User: The target is chemotaxis protein CheX from Eubacteriales: MANALTEQEFLSISDQALRKITHHMGLVRLFSQQSESSEDMCTVYTTFEGDYQGSLILCMDTEFLLHLAQQVLDANDVTPQDMEDTAKEFFNVLCGNVSAGLHQSAGLSTRFRIPQFRCGPVAPVPEPGRVLFYTSCRQEGLQLIHYPLPLLKAL

The starting antibody Fv, numbered sequentially along each chain (HC, LC): VH: EVQLQQSGPGLVKPSQTLSLTCAISGDSVSKRYIHWNWIRQSPSRGLEWLGRTFYFSSWRNDYAVSVKSRITINPDTSKNQFSLQLNSVTPEDTAVYYCARIPGPSFDRGGITGIDVWGQGTMVTVSS VL: QAVVTQPASVSGSPGQSITISCTGTSSDVGRGLIISWYQQHPGKAPKLIIYEDSKRPSGISYRFSGSKSGNTASLTISGLQAEDEANYYCSSRRFGISFGGGTKVTVL

Predicted starting complex, target first:
């Protein structure tokens, strides 16, 4: 019998993975803190499939993503394509850690769709999802949104 | 095990082009995030970074300001190599030249790794 | 352009601990730097001994430790041995690589 607490495990694993990867890649610590939404956001998202079917959405202040891309590339001048590629790779690693965590803690076999990326104001999720809010030490905001259903339309 | 094997002449006349090649075994020159560097060392300047090439969505080259007008670093994916060309050399370019790998950030393990593999070094003398 | 500075030399007796400093040329720049350390014996290529301020690659003796506080990174060699006599370089990665001037370690 599969573990009945899969949604709560998904959120916990996702939070831990986000903090770890942000520290490893961005050398930045995230704090759980609600902050004012920025209009200048970039969003990367996917849907998990297999033994668990839910969606993970990461919204980042564009400034956070800019600094992350600069660090990954060791360059001051990065292009919008570099930022998109960085966001997708960052999120791909995040989702890989979530999938591995679900397998390790609950024995669930999952996969995820190719991450999708957009910039602009945070798109409203059609139904209430759980949202975790973060800030960096530079006051850059992030939101991690868990939606317990597959996303059927691009955001 | 990753190894870097350098080749190229050790004596170059002033005003000519210094040309060196670094052959890679155990890794790929086109592997994403891996920075392929050239570094030189002389008594007067110590260790001096010259530039790098690496692949991330496209090929990228970065060069030290001091040599930017004279340097070219090229990957060769078919031979799994990368090269250094330094034009218009003077005796001040006399140094031991090294190629070097920086594995880049590891999303799984974090952080930026330093130069973990060095070529054997090539002593290049610029003299008439 | 030096971004970091090192002392020219440090000496110690066998069995002692020595520390080599690597200081950013300005405190704002130095606090953001990620420091690696290299050992170089005469006639040989440099060898990575510490990366990311304090991490040791596989095969590097536990006698080598790295730390960073504020604008200054430190390499400590404990239980000093004759084979530790070499030049030691710190480096930072910021839009390329910047090396310190090197520190000659002498074992008395």
């Amino acid at each position: 019998m599969a573990n009945a607490l899969t949604e709560q495990e998904f959120l916990s694993i996702s939070d831990q993975a986000l903090r770890k990867i942000t520290h490893h890649m961005g050398l930045v610590r995230l704090f759980s803190q609600q902050s004012e939404s920025s209009e200048d956001m970039c969003t990367v998202y996917t849907t998990f499939e297999g033994d668990y079917q839910g969606s993970l959405i990461l919204c980042m202040d564009t400034e956070f993503l800019l600094h992350l891309a600069q660090q990954v590339l060791d360059a001051n001048d990065v292009t919008p394509q570099d930022m998109e590629d960085t966001a997708k790779e960052f999120f791909n690693v995040l989702c890989g850690n979530v999938s591995a965590g679900l397998h390790q803690s609950a024995g669930l076999s999952t996969r995820f769709r190719i991450p999708q990326f957009r910039c602009g104001p945070v798109a409203p999720v059609p139904e209430p999802g759980r949202v975790l809010f973060y800030t960096s030490c530079r006051q850059e905001g992030l939101q991690l949104i868990h939606y317990p259903l597959p996303l059927l339309k691009a955001l | 095990e990753v190894q870097l094997q350098q080749s190229g002449p050790g004596l170059v006349k002033p005003s000519q082009t210094l040309s060196l090649t670094c052959a890679i075994s155990g890794d790929s020159v086109s592997k994403r995030y891996i920075h392929w560097n050239w570094i030189r060392q002389s008594p007067s300047r110590g260790l001096e970074w010259l530039g790098r090439t690496f692949y991330f969505s496209s090929w990228r080259n970065d060069y030290a300001v001091s040599v930017k007008s004279r340097i070219t670093i090229n990957p060769d994916t078919s031979k799994n190599q990368f090269s250094l060309q330094l034009n218009s050399v003077t005796p001040e370019d006399t140094a031991v030249y090294y190629c070097a790998r920086i594995p880049g950030p590891s999303f799984d393990r974090g952080g930026i790794t330093g130069i973990d593999v060095w070529g054997q070094g090539t002593m290049v003398t610029v003299s008439s | 352009q030096a971004v970091v500075t090192q002392p020219a030399s440090v000496s110690g007796s066998p069995g002692q601990s020595i520390t080599i400093s690597c200081t950013g040329t300005s405190s704002d720049v130095g606090r953001g730097l990620i420091i690696s350390w290299y050992q170089q014996h005469p006639g040989k290529a440099p060898k990575l001994i510490i990366y990311e301020d304090s991490k040791r690659p596989s095969g590097i003796s536990y006698r080598f430790s790295g730390s960073k506080s504020g604008n200054t990174a430190s390499l400590t060699i404990s239980g000093l041995q004759a084979e530790d006599e070499a030049n030691y370089y710190c480096s930072s990665r910021r839009f390329g690589i910047s090396f310190g001037g090197g520190t000659k370690v002498t074992v008395l």

Advisor: All structures and binding effects here are computed, not measured in a laboratory.

User: Would HC R to Q at position 60 and D to Y at 108 make the binder better?

Advisor: Probably not; it looks far worse. HC R60 forms a salt bridge with target D82 that neutral glutamine cannot, while HC D108 only grazes the target. The mutant has no reliable pose, so the cause is uncertain.

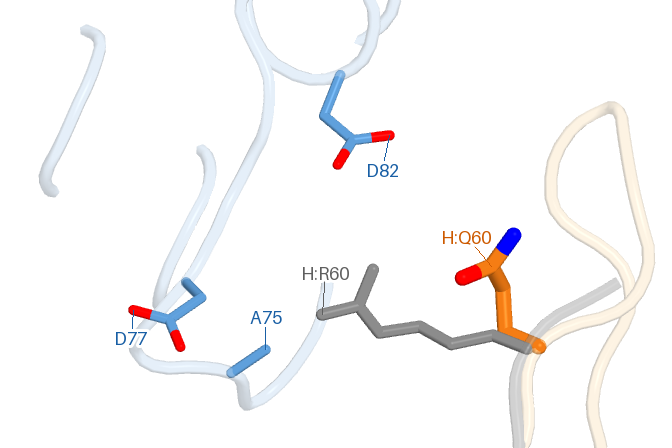
HC R to Q at 60, overlaid on the earlier pose near target D77 and D82 (old side chain gray, new orange, target blue). Dashes in these pictures mark polar contacts in a single prediction; the text counts only contacts that most of the models share.

User: I'm worried HC S to R at position 58 and P to A at 105 might wreck binding. Should I be?

Advisor: No, predicted binding improves, making this the reference. In CDR-H2, arginine replaces an unengaged serine and pairs with target D82, plausibly outweighing the packing on target M25 that alanine largely surrenders.

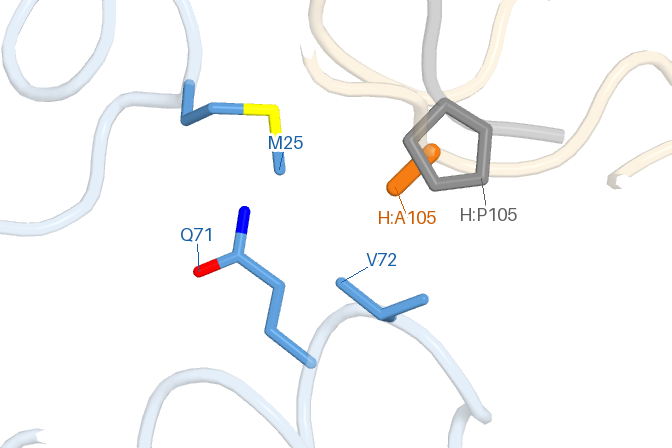
HC P to A at 105, with target M25, Q71 and V72.

User: Does HC R to D at position 52, with LC R to A at 94, improve or worsen binding?

Advisor: It worsens predicted binding greatly, leaving no dependable pose. HC R52 holds target D74 by a salt bridge and a hydrogen bond to its backbone; aspartate would probably repel it. LC R94 only brushes that residue.

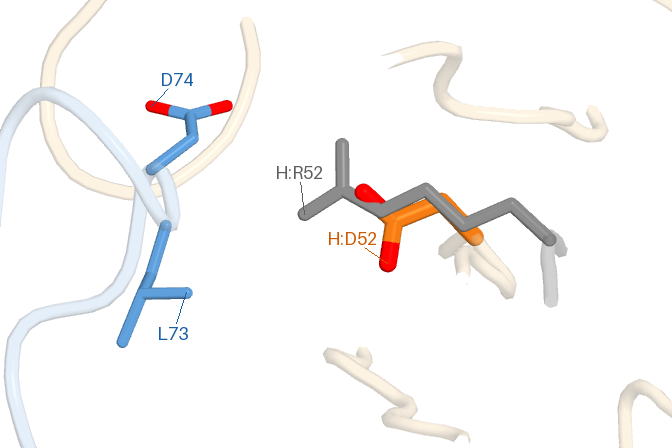
HC R to D at 52, with target L73 and D74.

User: Classify HC F to M at position 56, S to R at 106 and G to Y at 110, plus LC F to L at 95: enhancing, neutral or detrimental?

Advisor: Strongly detrimental, as modelled. HC F56 rests against target V72, L73, D85, T86 and E89, and LC F95 against target D74 through N76. Losing both rings may matter, but no credible pose shows how.

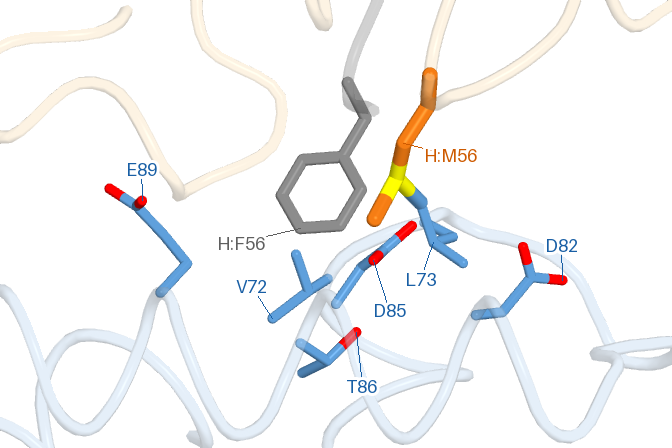
HC F to M at 56, with target V72, L73 and T86.

User: What happens with HC R to N at position 58 and F to L at 107?

Advisor: Binding probably deteriorates sharply. The HC 58 salt bridge disappears. HC F107, in CDR-H3, nestles among the target's hydrophobic I21, M25, L68, V72, F90 and V93, whereas leucine merely skims V93.

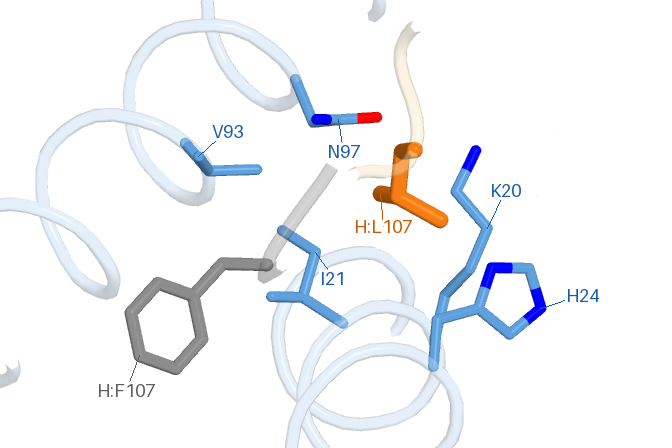
HC F to L at 107 near target I21 and V93, with the old binder overlaid on the new pose.

User: True or false: HC F to H at position 56, S to I at 106, R to Y at 109 and G to H at 110 weaken binding.

Advisor: True, it is predicted to bind far less well, and its placement is unresolved. Only HC F56 has substantial contacts to lose, and polar histidine may suit its partly greasy site poorly.

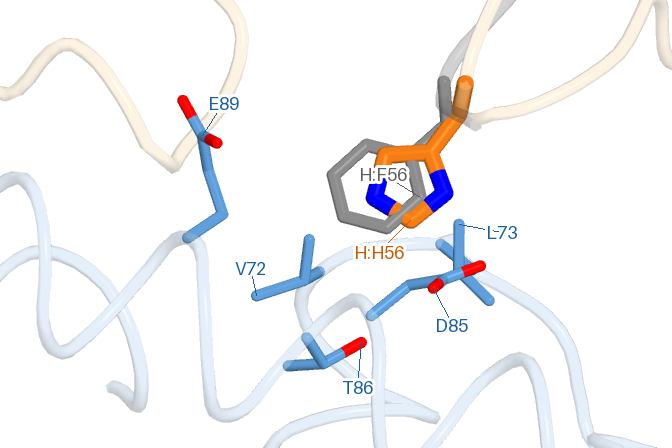
HC F to H at 56, with target V72, L73 and T86.

User: Would HC S to F at position 57, plus LC G to H at 32, R to K at 93 and F to N at 95, help?

Advisor: Probably, yes; this becomes the reference. HC F57 gives up a hydrogen bond to target D85 but lies against D85 and E89. In CDR-L3, LC K93 gains a salt bridge to target D74, and LC N95 trades packing for a hydrogen bond to target N76. LC H32 makes no lasting contact. The credit cannot be divided.

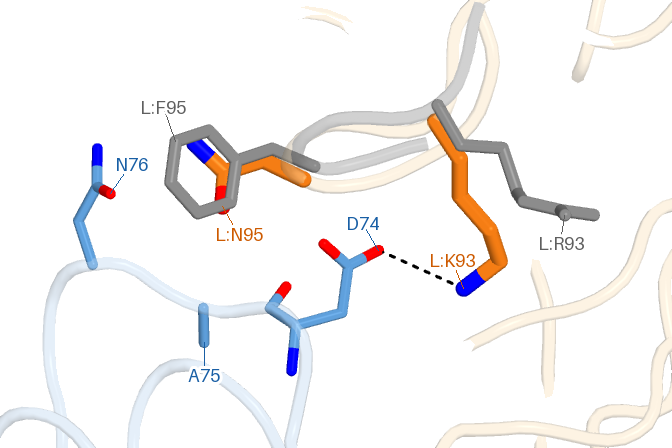
LC F to N at 95 and R to K at 93, with target D74 and N76.

User: Should I worry about HC R to N at position 58 and F to V at 107, with LC N to Y at 95 and G to E at 96?

Advisor: Yes, predicted binding falls steeply. Small HC V107 reaches only part of the hydrophobic patch, and HC N58 loses target D82. Both LC positions lose their backbone hydrogen bonds to target D74. New contacts elsewhere apparently cannot compensate.

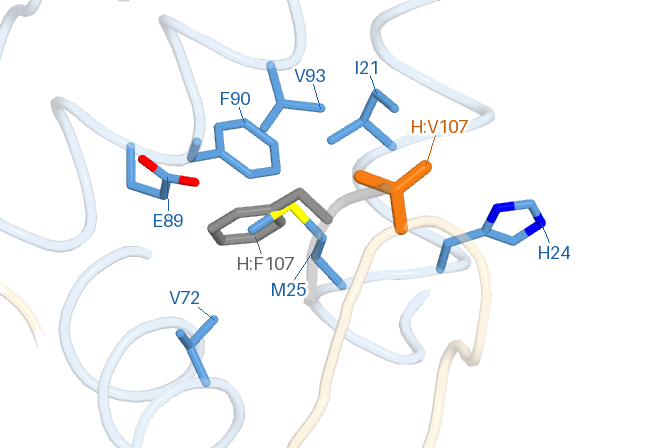
HC F to V at 107, with target I21, M25 and V93.

User: Do HC F to N at position 56 and D to F at 108 improve or worsen binding?

Advisor: They worsen it greatly in the prediction, and no trustworthy pose emerges. Asparagine probably cannot replace the ring's broad packing, though added bulk at HC 108, beside target V93, could also hurt.

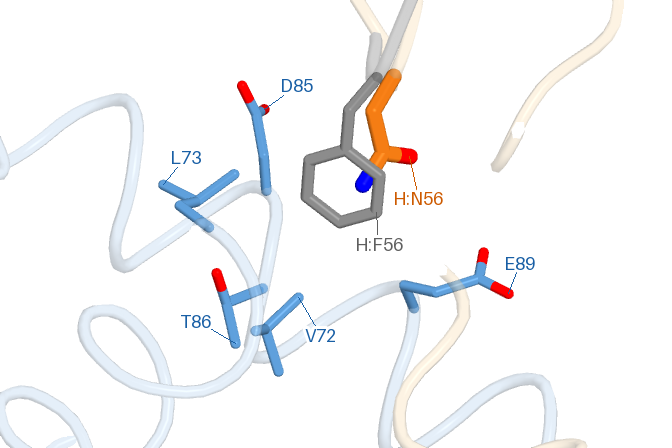
HC F to N at 56, with target V72, L73 and T86.

User: How would you classify HC F to Y at position 56 with F to L at 107?

Advisor: Highly detrimental, by prediction. Tyrosine hydrogen-bonds to target T86 but stops packing on D85 and E89, while leucine misses target I21, T86 and V93. Even conservative mutations seem to leave these sites underfilled.

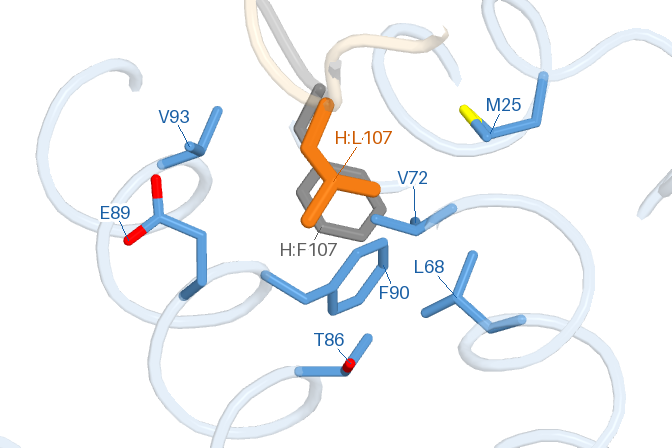
HC F to L at 107, with target M25, L68 and F90.

User: What happens with HC S to R at position 106 and F to Y at 107?

Advisor: Binding probably deteriorates. Arginine finds no stable partner, and tyrosine packs only on target V93, perhaps because its hydroxyl is costly to bury among hydrophobic side chains.

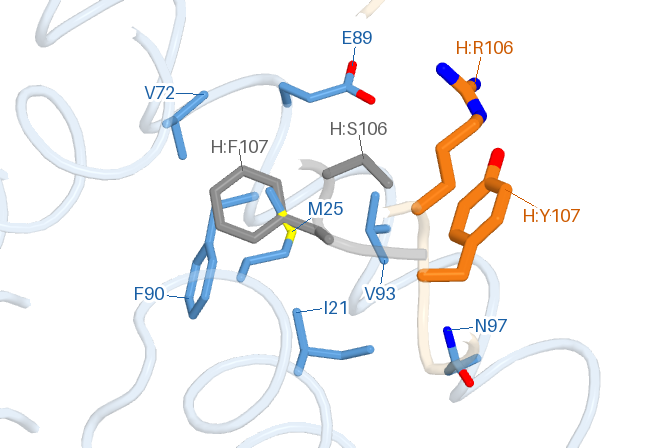
HC F to Y at 107 and S to R at 106, with target M25 and V93.

User: True or false: HC R to H at position 32 and R to N at 58 weaken binding.

Advisor: True, predicted binding drops. Salt bridges vanish from HC 32, in CDR-H1, to target E89 and from HC 58 to target D82. Shorter, largely uncharged replacements seem ill suited to this acidic helix.

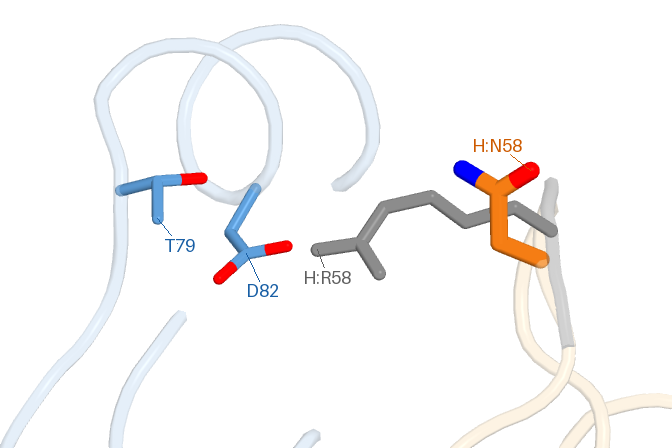
HC R to N at 58, with target T79 and D82.

User: Would HC F to K at position 56 and G to T at 111 make it better?

Advisor: Probably not; it looks far worse, with no convincing pose. Despite nearby acids, lysine may be a poor substitute against target V72 and L73. Threonine might also constrain the loop near target H24.

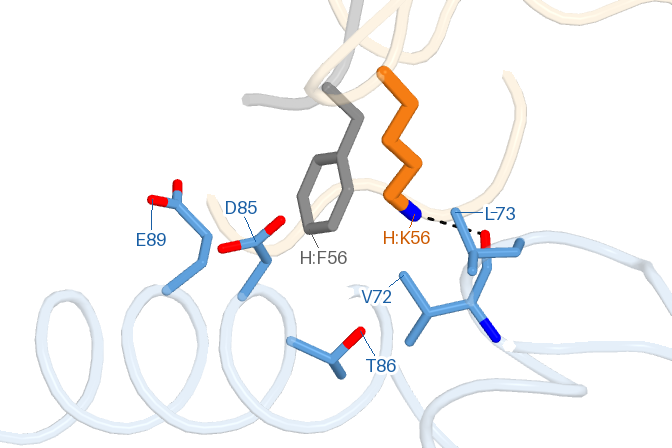
HC F to K at 56, with target V72, L73 and D85.

User: Should I worry about HC Y to F at position 33, F to N at 56 and G to N at 110, plus LC R to Q at 94?

Advisor: Yes, binding is predicted to suffer badly. The mutant lacks both the HC 56 ring and the HC Y33 hydroxyl, the likely hydrogen-bond partner of target E89. The other positions have only glancing contacts, and no firm pose settles the cause.

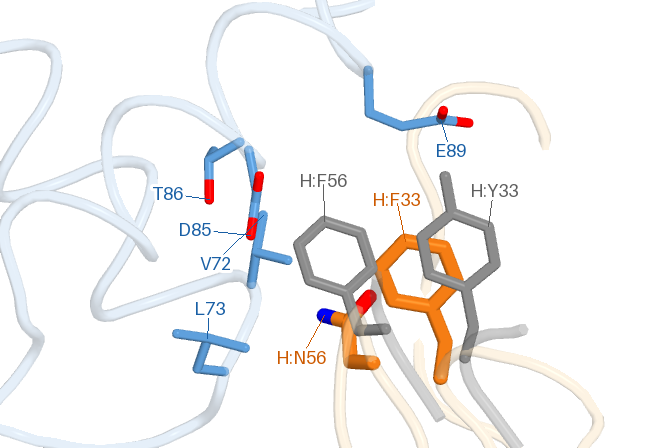
HC F to N at 56 and Y to F at 33, with target L73 and E89.

User: Do HC R to K at position 32 and D to E at 108 improve or worsen binding?

Advisor: They improve predicted binding, giving a new reference. Lysine keeps the salt bridge to target E89 and adds packing there, which may help. Glutamate still touches target V93 but sits near the like-charged E89, so the contacts explain the gain only partly.

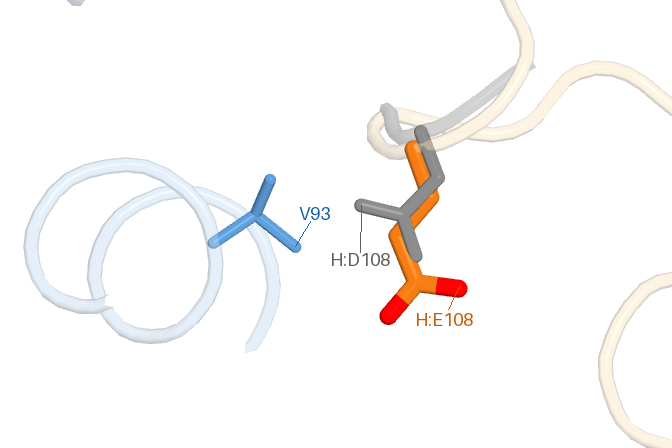
HC D to E at 108, with target V93.

User: Classify HC F to P at position 56 with F to L at 57.

Advisor: Detrimental, as modelled. Proline keeps only target V72 and L73. Leucine takes over the former HC F56 contacts, perhaps cushioning the loss, but HC R60 loses its salt bridge to target D82.

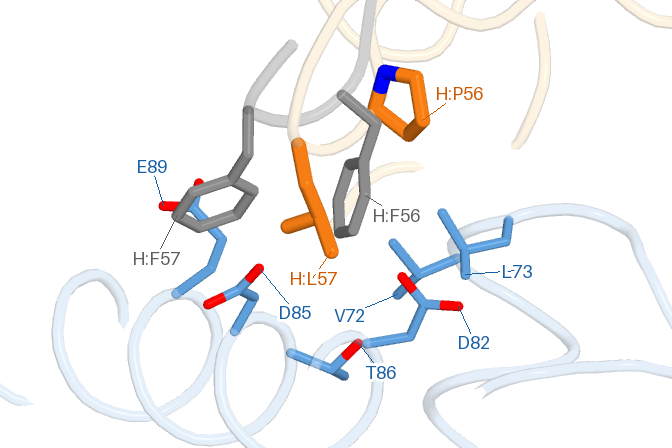
HC F to L at 57 and F to P at 56 near target L73 and T86, with the old binder overlaid on the new pose.

User: Which design is best overall, and what does this target want?

Advisor: The reference carrying HC K32, F57, R58, A105 and E108 with LC H32, K93 and N95 is predicted to bind far better than the start: VH: EVQLQQSGPGLVKPSQTLSLTCAISGDSVSKKYIHWNWIRQSPSRGLEWLGRTFYFFRWRNDYAVSVKSRITINPDTSKNQFSLQLNSVTPEDTAVYYCARIPGASFERGGITGIDVWGQGTMVTVSS VL: QAVVTQPASVSGSPGQSITISCTGTSSDVGRHLIISWYQQHPGKAPKLIIYEDSKRPSGISYRFSGSKSGNTASLTISGLQAEDEANYYCSSKRNGISFGGGTKVTVL

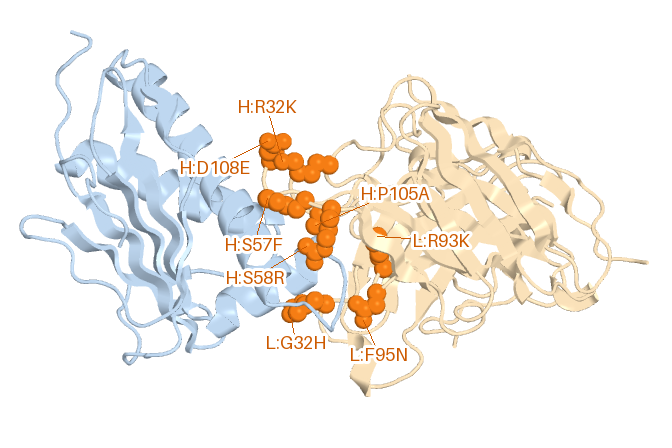
The final complex, with target pale blue, binder pale orange and mutated side chains as orange spheres.

The predictions favor phenylalanine at HC 107, filling the hydrophobic patch around target M25 and F90, and at HC 56, covering target V72, L73 and T86. Around these, they favor positive charges facing acids: HC K32 at target E89, HC R58 and R60 at target D82 and D85, and HC R52 and LC K93 at target D74. HC Y33, LC N95 and LC G96 add hydrogen bonds.

They disfavor smaller or more polar replacements for either ring, and neutralizing or reversing those charges. Every mutant combines mutations, so each individual preference remains an inference.